# Reshaping a minibinder for a BFD-like [2Fe-2S]-binding protein

Our target is a bacterial BFD-like [2Fe-2S]-binding domain-containing protein: MSPDDELCLCFHVTMRKVQNFCRIEKPRRASQLSECGGAGTGCGWCRPFLQRIFENQQRSEAEELPSAEEYQASRTVYIRDKKSRKEGDS

We start from this 78-residue minibinder: SARAAAEMLDQALDTRDDMAEELKNAKSEDEKEQPRDSIRLARKYNLIKIRQFEEQGIRGVDFDGYRRQINGFASLLQ

Structure prediction before any mutation:
């Protein structure tokens, strides 16, 4: 994942925007990262990655997220699997 | 497209359900703050997204229906 890659594909929020938000706004809770353009409030795929970015910024540690290609492919699987669970629950 | 817009909004409602489950399962008032933030922001940004879809001229989606469901997110915070 590079800075210009989108972390939130639903609201088009880049990794750079999220990292800058953390550095500048210094949020106290991971959920507050959604103030950054609504990240995590669409399909939900990036929610655990926002948590990881928040935790790593608190420790000043590097984030190791998958490549943009792997990230988007896994999101497609996540969305498909979530739909299947919802259909099965009805 | 209308199909893509509806899929995105359906996904947002599914994500709200995840946030509501997190709120239900929270064991302390401090643990409830994160899902409360998430639900509040999900309502805000998905209402903005609906407006953006309408401004793009997307038709054939019941946006008023989605607005009612998304505004219902606030009842989860009661």
């Amino acid at each position: 994942m590079s800075p210009d890659d989108e972390l939130c594909l639903c609201f088009h929020v880049t990794m750079r925007k999220v990292q800058n938000f953390c550095r500048i706004e210094k949020p106290r809770r991971a959920s507050q990262l959604s103030e950054c353009g609504g990240a995590g409030t669409g399909c939900g795929w990036c929610r655990p990655f926002l948590q990881r970015i928040f935790e790593n910024q608190q420790r000043s540690e590097a984030e190791e997220l998958p490549s943009a290609e792997e990230y988007q492919a896994s999101r497609t699987v996540y969305i498909r699997d979530k739909k299947s669970r919802k259909e099965g629950d009805s | 497209s209308a199909r893509a817009a509806a899929e995105m909004l359906d996904q947002a409602l599914d994500t709200r359900d995840d946030m509501a489950e997190e709120l239900k399962n929270a064991k302390s008032e401090d643990e409830k703050e994160q899902p409360r933030d998430s639900i509040r922001l999900a309502r805000k940004y998905n209402l903005i997204k609906i407006r953006q879809f309408e401004e793009q001229g997307i038709r054939g989606v019941d946006f008023d229906g989605y607005r009612r469901q998304i505004n219902g997110f606030a009842s989860l915070l009661q």

The site centres on the target's loops, with Cys10, Phe11 and a glycine-rich stretch from Gly37 to Gly44. Around them, the target offers Ser31, acidic Glu35 and basic Arg29, Arg47, Lys82 and Lys86. The binder meets this surface with its first two helices.

Every structure and outcome here is computed, not measured. Each variant is built on the current lead, initially the starting design, and compared with it.

## A12G/D14P/Q34F/Y45H

In the binder, Ala12 grazes target Thr41 and Gly42, Asp14 meets target Lys82 and Lys86, Gln34 hydrogen-bonds to the target's backbone, and Tyr45 rests on target Phe11. This variant is predicted to be a far weaker hit. No reliable pose emerges; proline and glycine may destabilize helix 1.

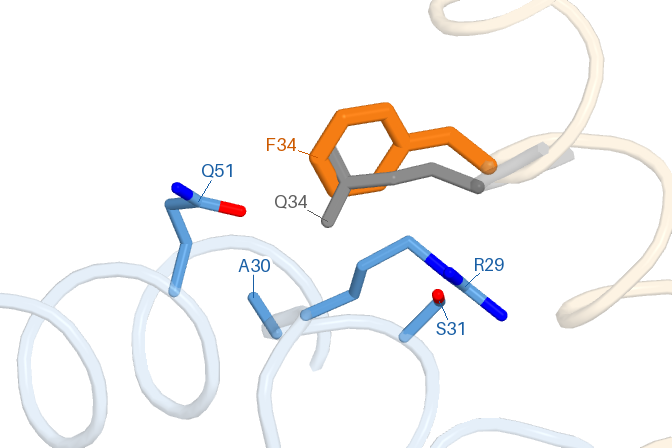
Q34F, laid onto the earlier pose near target Arg29 and Ser31, with the old side chain gray, the new orange and the target blue. Here and below, any dashes link polar atoms that lie close in one sampled model; the text follows the consensus of the predictions, so the two can differ.

## L41H/Y45I

On helix 2, Leu41 lies against target Ser34 and Glu35, while Tyr45 hydrogen-bonds to that glutamate's backbone. Predicted binding drops sharply. His41 adds a hydrogen bond to target Ser34, but Ile45 loses the backbone bond and the contact with target Gly37. Partly burying a polar histidine may also be costly.

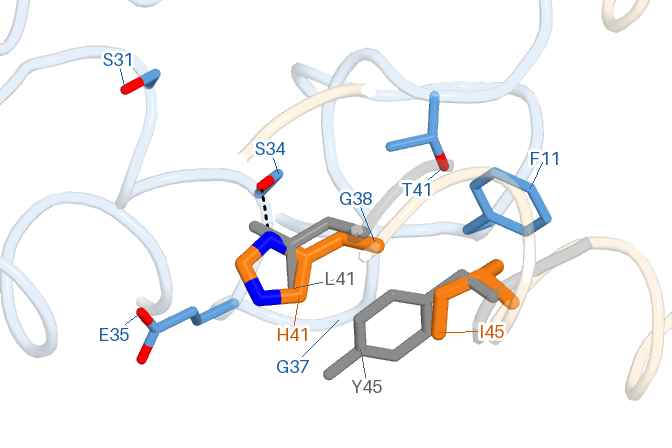
Y45I and L41H beside target Phe11, Ser34 and Glu35.

## T15N/Y45T

Binder Tyr45 changes again, now with Thr15, which bonds to the backbone of target Gly42, Cys43 and Gly44. The variant is modelled to engage about as strongly as the current lead, which we keep. Asn15 bonds to the backbone of target Gly40 and Gly42, and Thr45 still touches target Phe11 and Gly38. Either the tyrosine is dispensable, or asparagine offsets its loss.

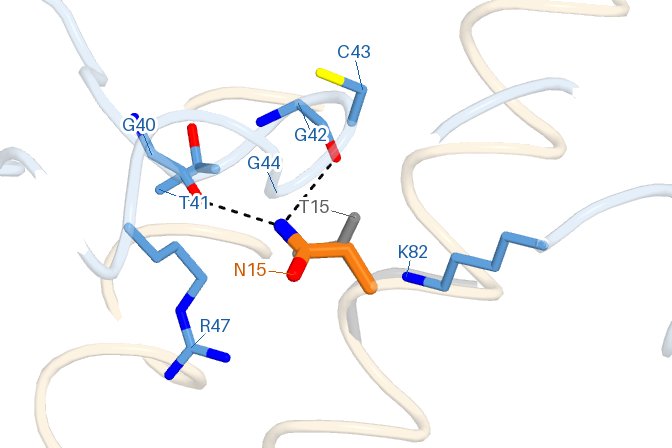
T15N against the target loop from Gly40 to Gly44.

## E33R/L41V

Binder Glu33 leans on target Arg29, and binder Leu41 on target Ser34 and Glu35. The prediction is a weaker hit. Arg33 puts positive charge beside the target's arginine, probably causing repulsion, and the shorter Val41 may fit the same partners less snugly.

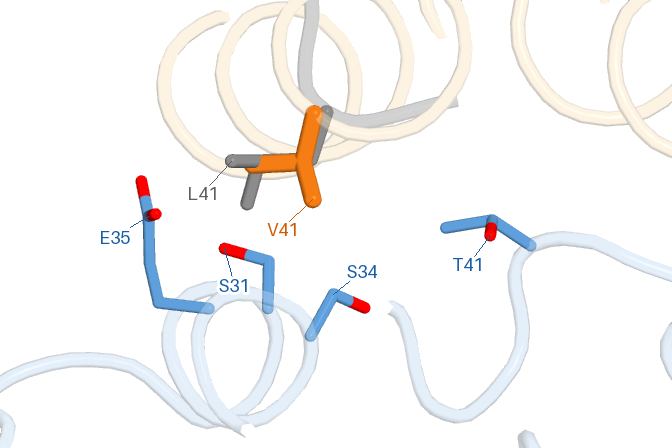
L41V facing target Ser34 and Glu35.

## D18W/Q34H

Binder Asp18 forms a salt bridge with target Lys82, and Gln34 bonds to the backbone of target Ala30 and Ser31. Computed binding drops. Trp18 trades the bridge for contact with target Arg47, and His34 loses the bond to target Ala30. Added bulk seems a poor exchange for these polar links.

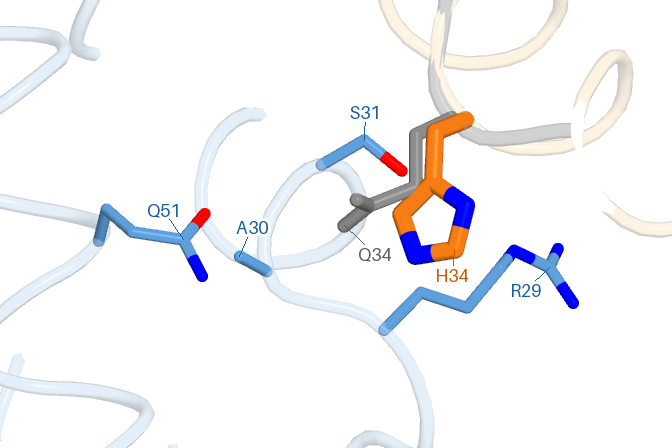
Q34H near target Arg29, Ala30 and Ser31.

## E33L/Q34N

Glu33 and Gln34, neighbours on helix 2, both touch target Arg29. This variant is predicted to engage more strongly, and it becomes the current lead. Leu33 stays against the arginine, while Asn34 hydrogen-bonds to target Ser31. Leucine may suit arginine's aliphatic stem, and the shorter amide may fit the serine better, but we cannot divide the credit.

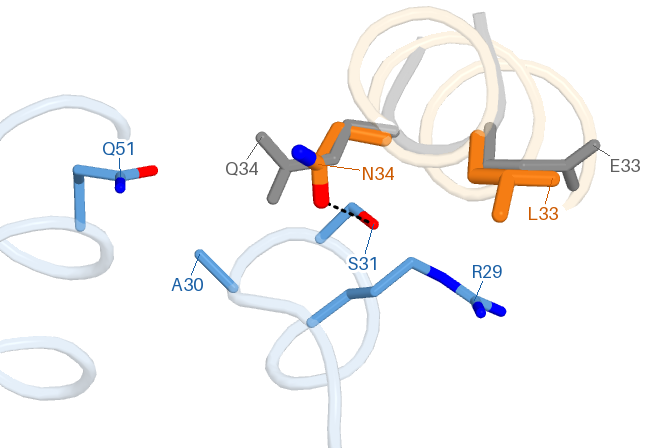
Q34N and E33L beside target Arg29 and Ser31.

## M8W/D17E/L33Y/K49F

Binder Met8 and Lys49 touch target Phe11, Asp17 pairs with target Lys86, and Leu33 lies along target Arg29. We get a far weaker predicted hit. Trp8 and Phe49 still reach target Phe11, but Glu17 loses the bridge, Tyr33 moves to target Ser31 and Arg47, and Asn34 loses contacts with that serine. The larger side chains may push the binder into a poorer pose.

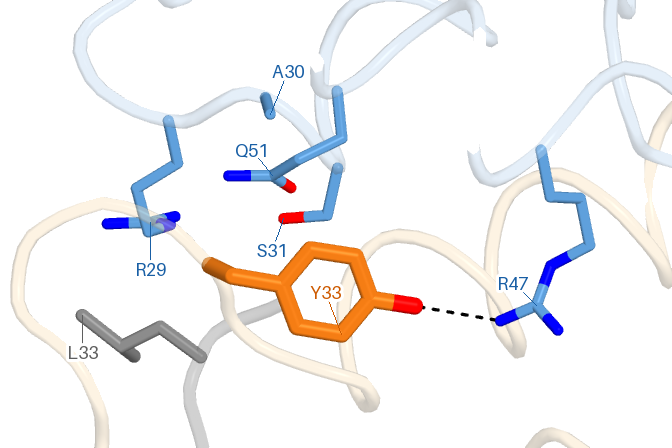
L33Y near target Arg29, Ser31 and Arg47, with the old binder laid onto the new pose.

## A12H/R16L

On helix 1, Ala12 only brushes target Thr41 and Gly42, and Arg16 has no lasting target partner. Predicted binding rises, and we carry both changes forward. His12 reaches target Cys10, Phe11 and Gly42, although binder Met8 leaves that phenylalanine. Histidine plausibly fills unused space; Leu16, still out of contact, could help indirectly.

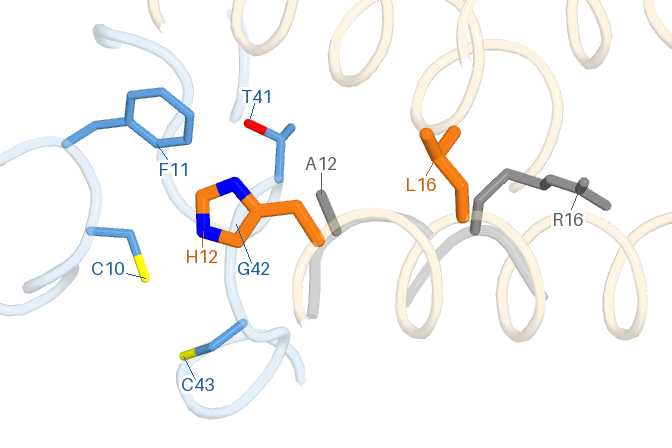
A12H and R16L with target Cys10, Phe11 and Gly42.

## E22H/D37L

Binder Glu22 pairs with target Arg47, while Asp37 bridges to target Arg29 and hydrogen-bonds to target Ser31. In the model, this variant engages far less strongly. His22 loses contact, Leu37 merely rests on target Ser31 and Gln32, and binder Arg40 parts from target Glu35. Lost charge pairing is the likely cost.

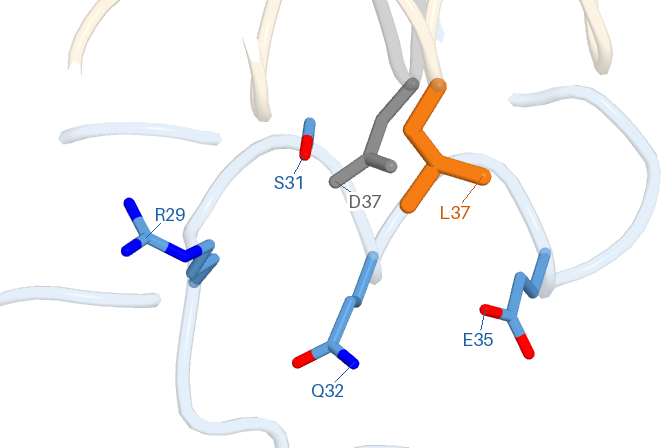
D37L among target Arg29, Ser31 and Gln32.

## Q11Y/D14W/S38H/R40K

Binder Gln11 touches target Ile79, Asp14 meets target Lys86, Ser38 skims the surface, and Arg40 pairs with target Glu35. The computed result is a far weaker hit. The new rings all find contacts, but Lys40 drops the bridge, and binder Thr15 loses its bond to target Gly44. Keeping the charge may not replace arginine's reach, and the rings may crowd the interface.

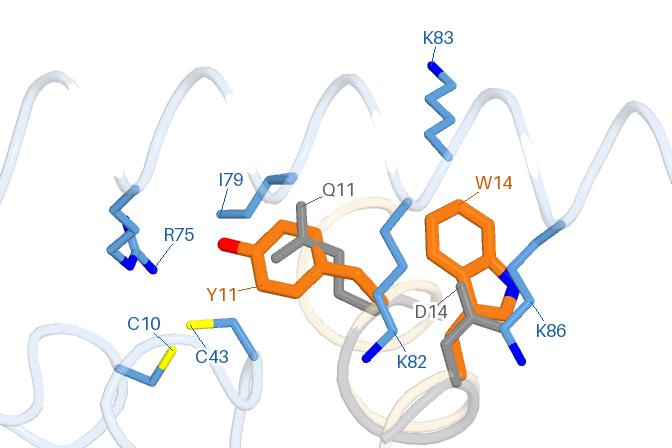
Q11Y and D14W near target Cys43, Ile79, Lys83 and Lys86.

## Q11N/H12F/M19K/I48K

Binder Gln11 meets target Ile79, His12 sits by target Phe11, Met19 lies against target Arg47, and Ile48 has no steady partner. Predicted binding falls steeply. Phe12 keeps histidine's contacts, but Asn11 scarcely reaches the target, and Lys19 sits close to the target's arginine, where repulsion is a reasonable suspect.

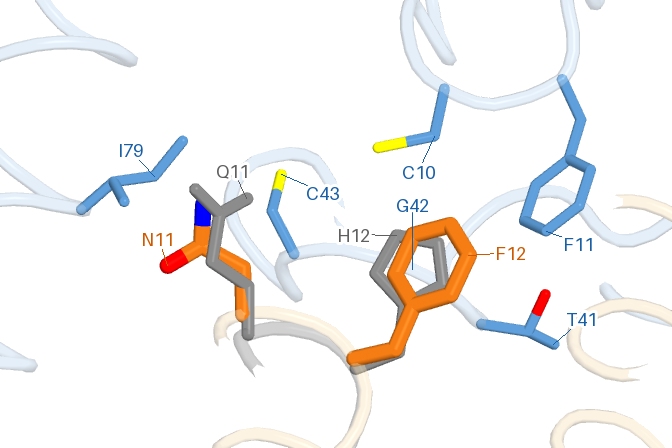
H12F and Q11N with target Phe11, Gly42 and Ile79.

## D14Y/D17V/L41Y/Y45Q

Binder Asp14 and Asp17 meet target Lys86, while Leu41 and Tyr45 both contact target Glu35. This variant is expected to engage less strongly. Tyr14 gains a hydrogen bond to target Glu87, but Gln45 lacks tyrosine's backbone bond, and the bridges from binder positions 17 and 40 disappear. Those losses apparently outweigh the gains.

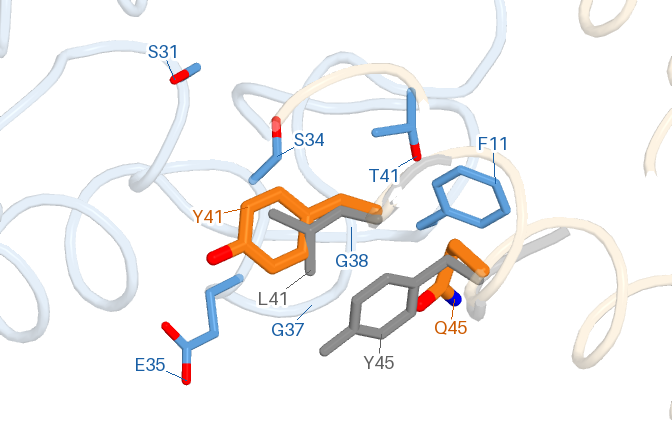
Y45Q and L41Y facing target Phe11, Ser34 and Glu35.

## D18N/D37N

Here amides replace the binder aspartates that pair with target Lys82 and Arg29, respectively. The prediction is a far weaker hit. Asn37 keeps the hydrogen bond to target Ser31, but both original bridges vanish, and other binder acids take over those partners. Because shape hardly changes, charge probably matters at one or both positions.

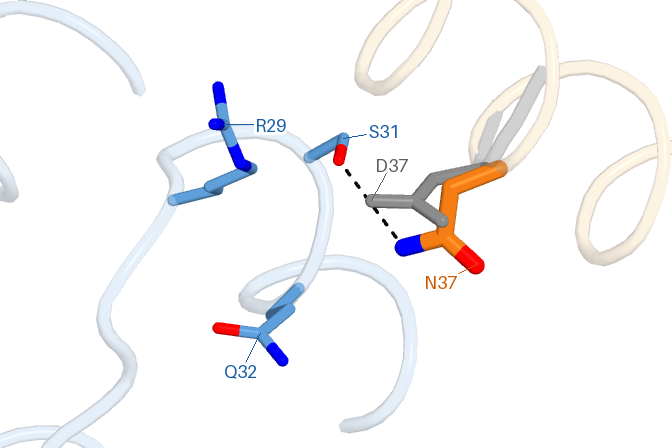
D37N beside target Arg29 and Ser31.

## H12F/N34D

Binder His12 touches target Cys10, Phe11 and Gly42, and Asn34 bonds to target Ser31. Modelled binding drops. Phe12 keeps the same neighbours, but Asp34 bonds to the serine only through its own backbone, and binder Asn46 loses its bond to target Thr41. A thinner hydrogen-bond network may be responsible.

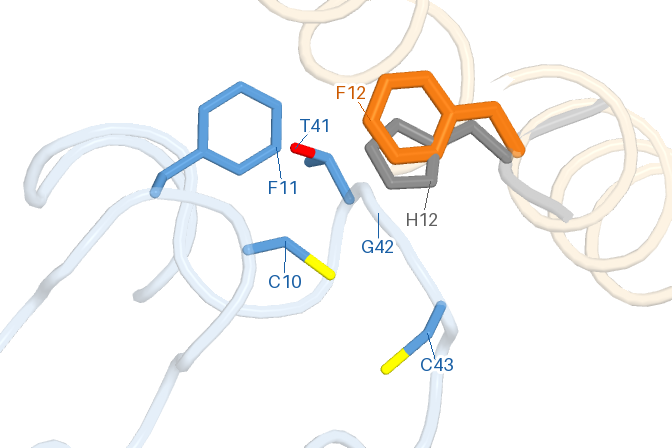
H12F against target Cys10, Phe11 and Gly42.

## H12A/M19F/L33E/R43Q

Binder His12, Met19 and Leu33 rest on target Phe11, Arg47 and Arg29, respectively; binder Arg43 has no steady partner. The variant is predicted to engage less strongly. Phe19 keeps its contact and Glu33 even bridges to target Arg29, but Ala12 hardly reaches the target. That fits a benefit from filling position 12, without isolating it.

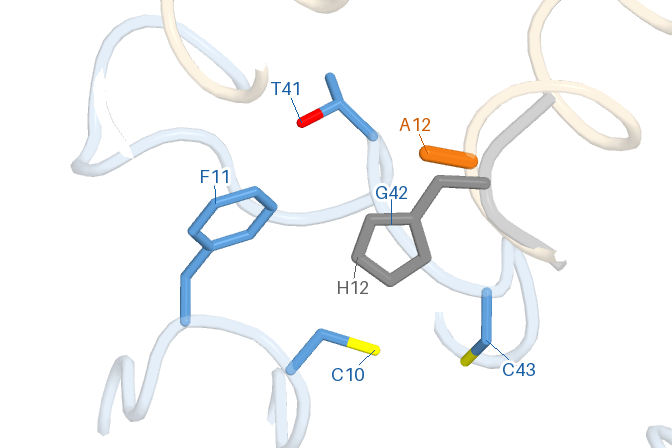
H12A near target Phe11, Thr41 and Gly42.

## H12A/R40S/A42L/Y45L

Binder His12 and Tyr45 share target Phe11, Arg40 pairs with target Glu35, and Ala42 sits against target Thr41. This is computed to be a far weaker hit. There is no trustworthy pose to inspect, though Leu42 might crowd the loop while the other changes strip away contacts.

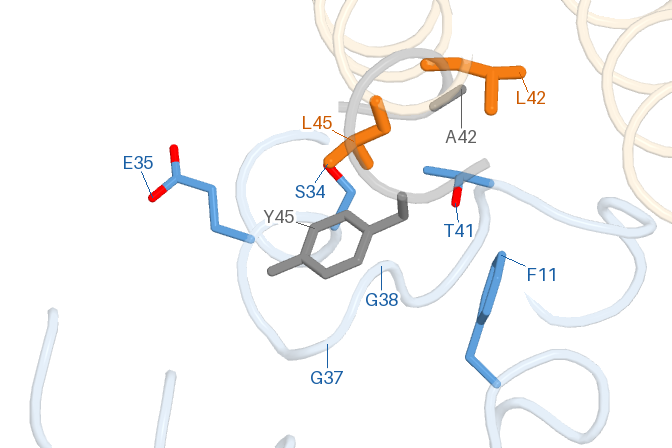
Y45L and A42L with target Phe11, Gly38 and Thr41.

## K27R/R43K/N71E/G72R

None of these binder residues holds steady contact with the target: Lys27 is in a loop, Arg43 on helix 2, and Asn71 and Gly72 on helix 3. Predicted binding rises, giving us a new current lead. The replacements also stay out of contact. Binder Asp18 gains a bridge to target Lys86 and His12 leaves target Cys10, but the contacts offer no clear explanation.

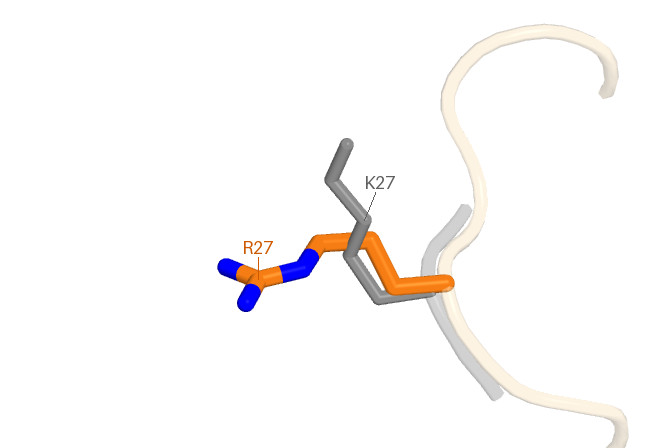
K27R, with no target residue close enough to draw.

## D14I/D37A

Binder Asp14 touches target Lys86, and Asp37 links to target Arg29 and Ser31. This variant is modelled to engage far less strongly. Ile14 lies against target Lys82 and Lys86, but binder Asp18 loses its bridge to the latter, and Ala37 makes neither of aspartate's polar links. Again, the missing acid at 37 is a likely cause.

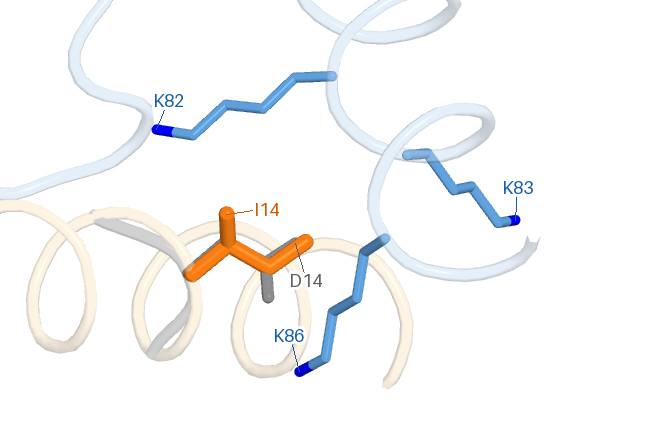
D14I beside target Lys82, Lys83 and Lys86.

## A12H/R16L/K27R/E33L/Q34N/R43K/N71E/G72R

These changes together give our best design, predicted to bind far more strongly than the start: SARAAAEMLDQHLDTLDDMAEELKNARSEDEKLNPRDSIRLAKKYNLIKIRQFEEQGIRGVDFDGYRRQIERFASLLQ

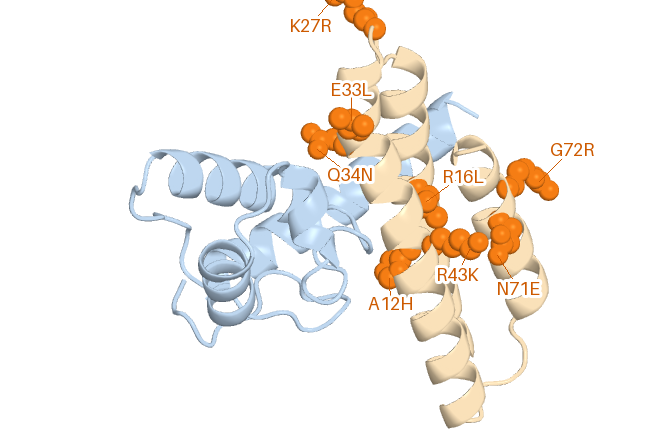
The final complex, with the target pale blue, the binder pale orange and side chains that differ from the start as orange spheres.

So what does this target want? The predictions favor binder acids facing its basic residues: Asp37 for target Arg29, Glu22 for target Arg47, and Asp17 and Asp18 for the target's lysines. Binder Arg40 supplies the opposite charge for target Glu35. The case is strongest for Asp37, since every variant lacking it fares far worse, though it never changes alone.

At the target's central loops, the predictions favor a binder with histidine at 12, hydrogen-bonding side chains at 15 and 46, and a small residue at 42. Tyr45 covers target Phe11, although threonine is tolerated there alongside Asn15. Elsewhere on helix 2, they favor a short neutral amide at 34 for target Ser31, and leucines at 33 and 41.

They argue against positive charge beside the target's arginines, helix-breaking residues in helix 1, and extra bulk that comes at the expense of salt bridges or hydrogen bonds.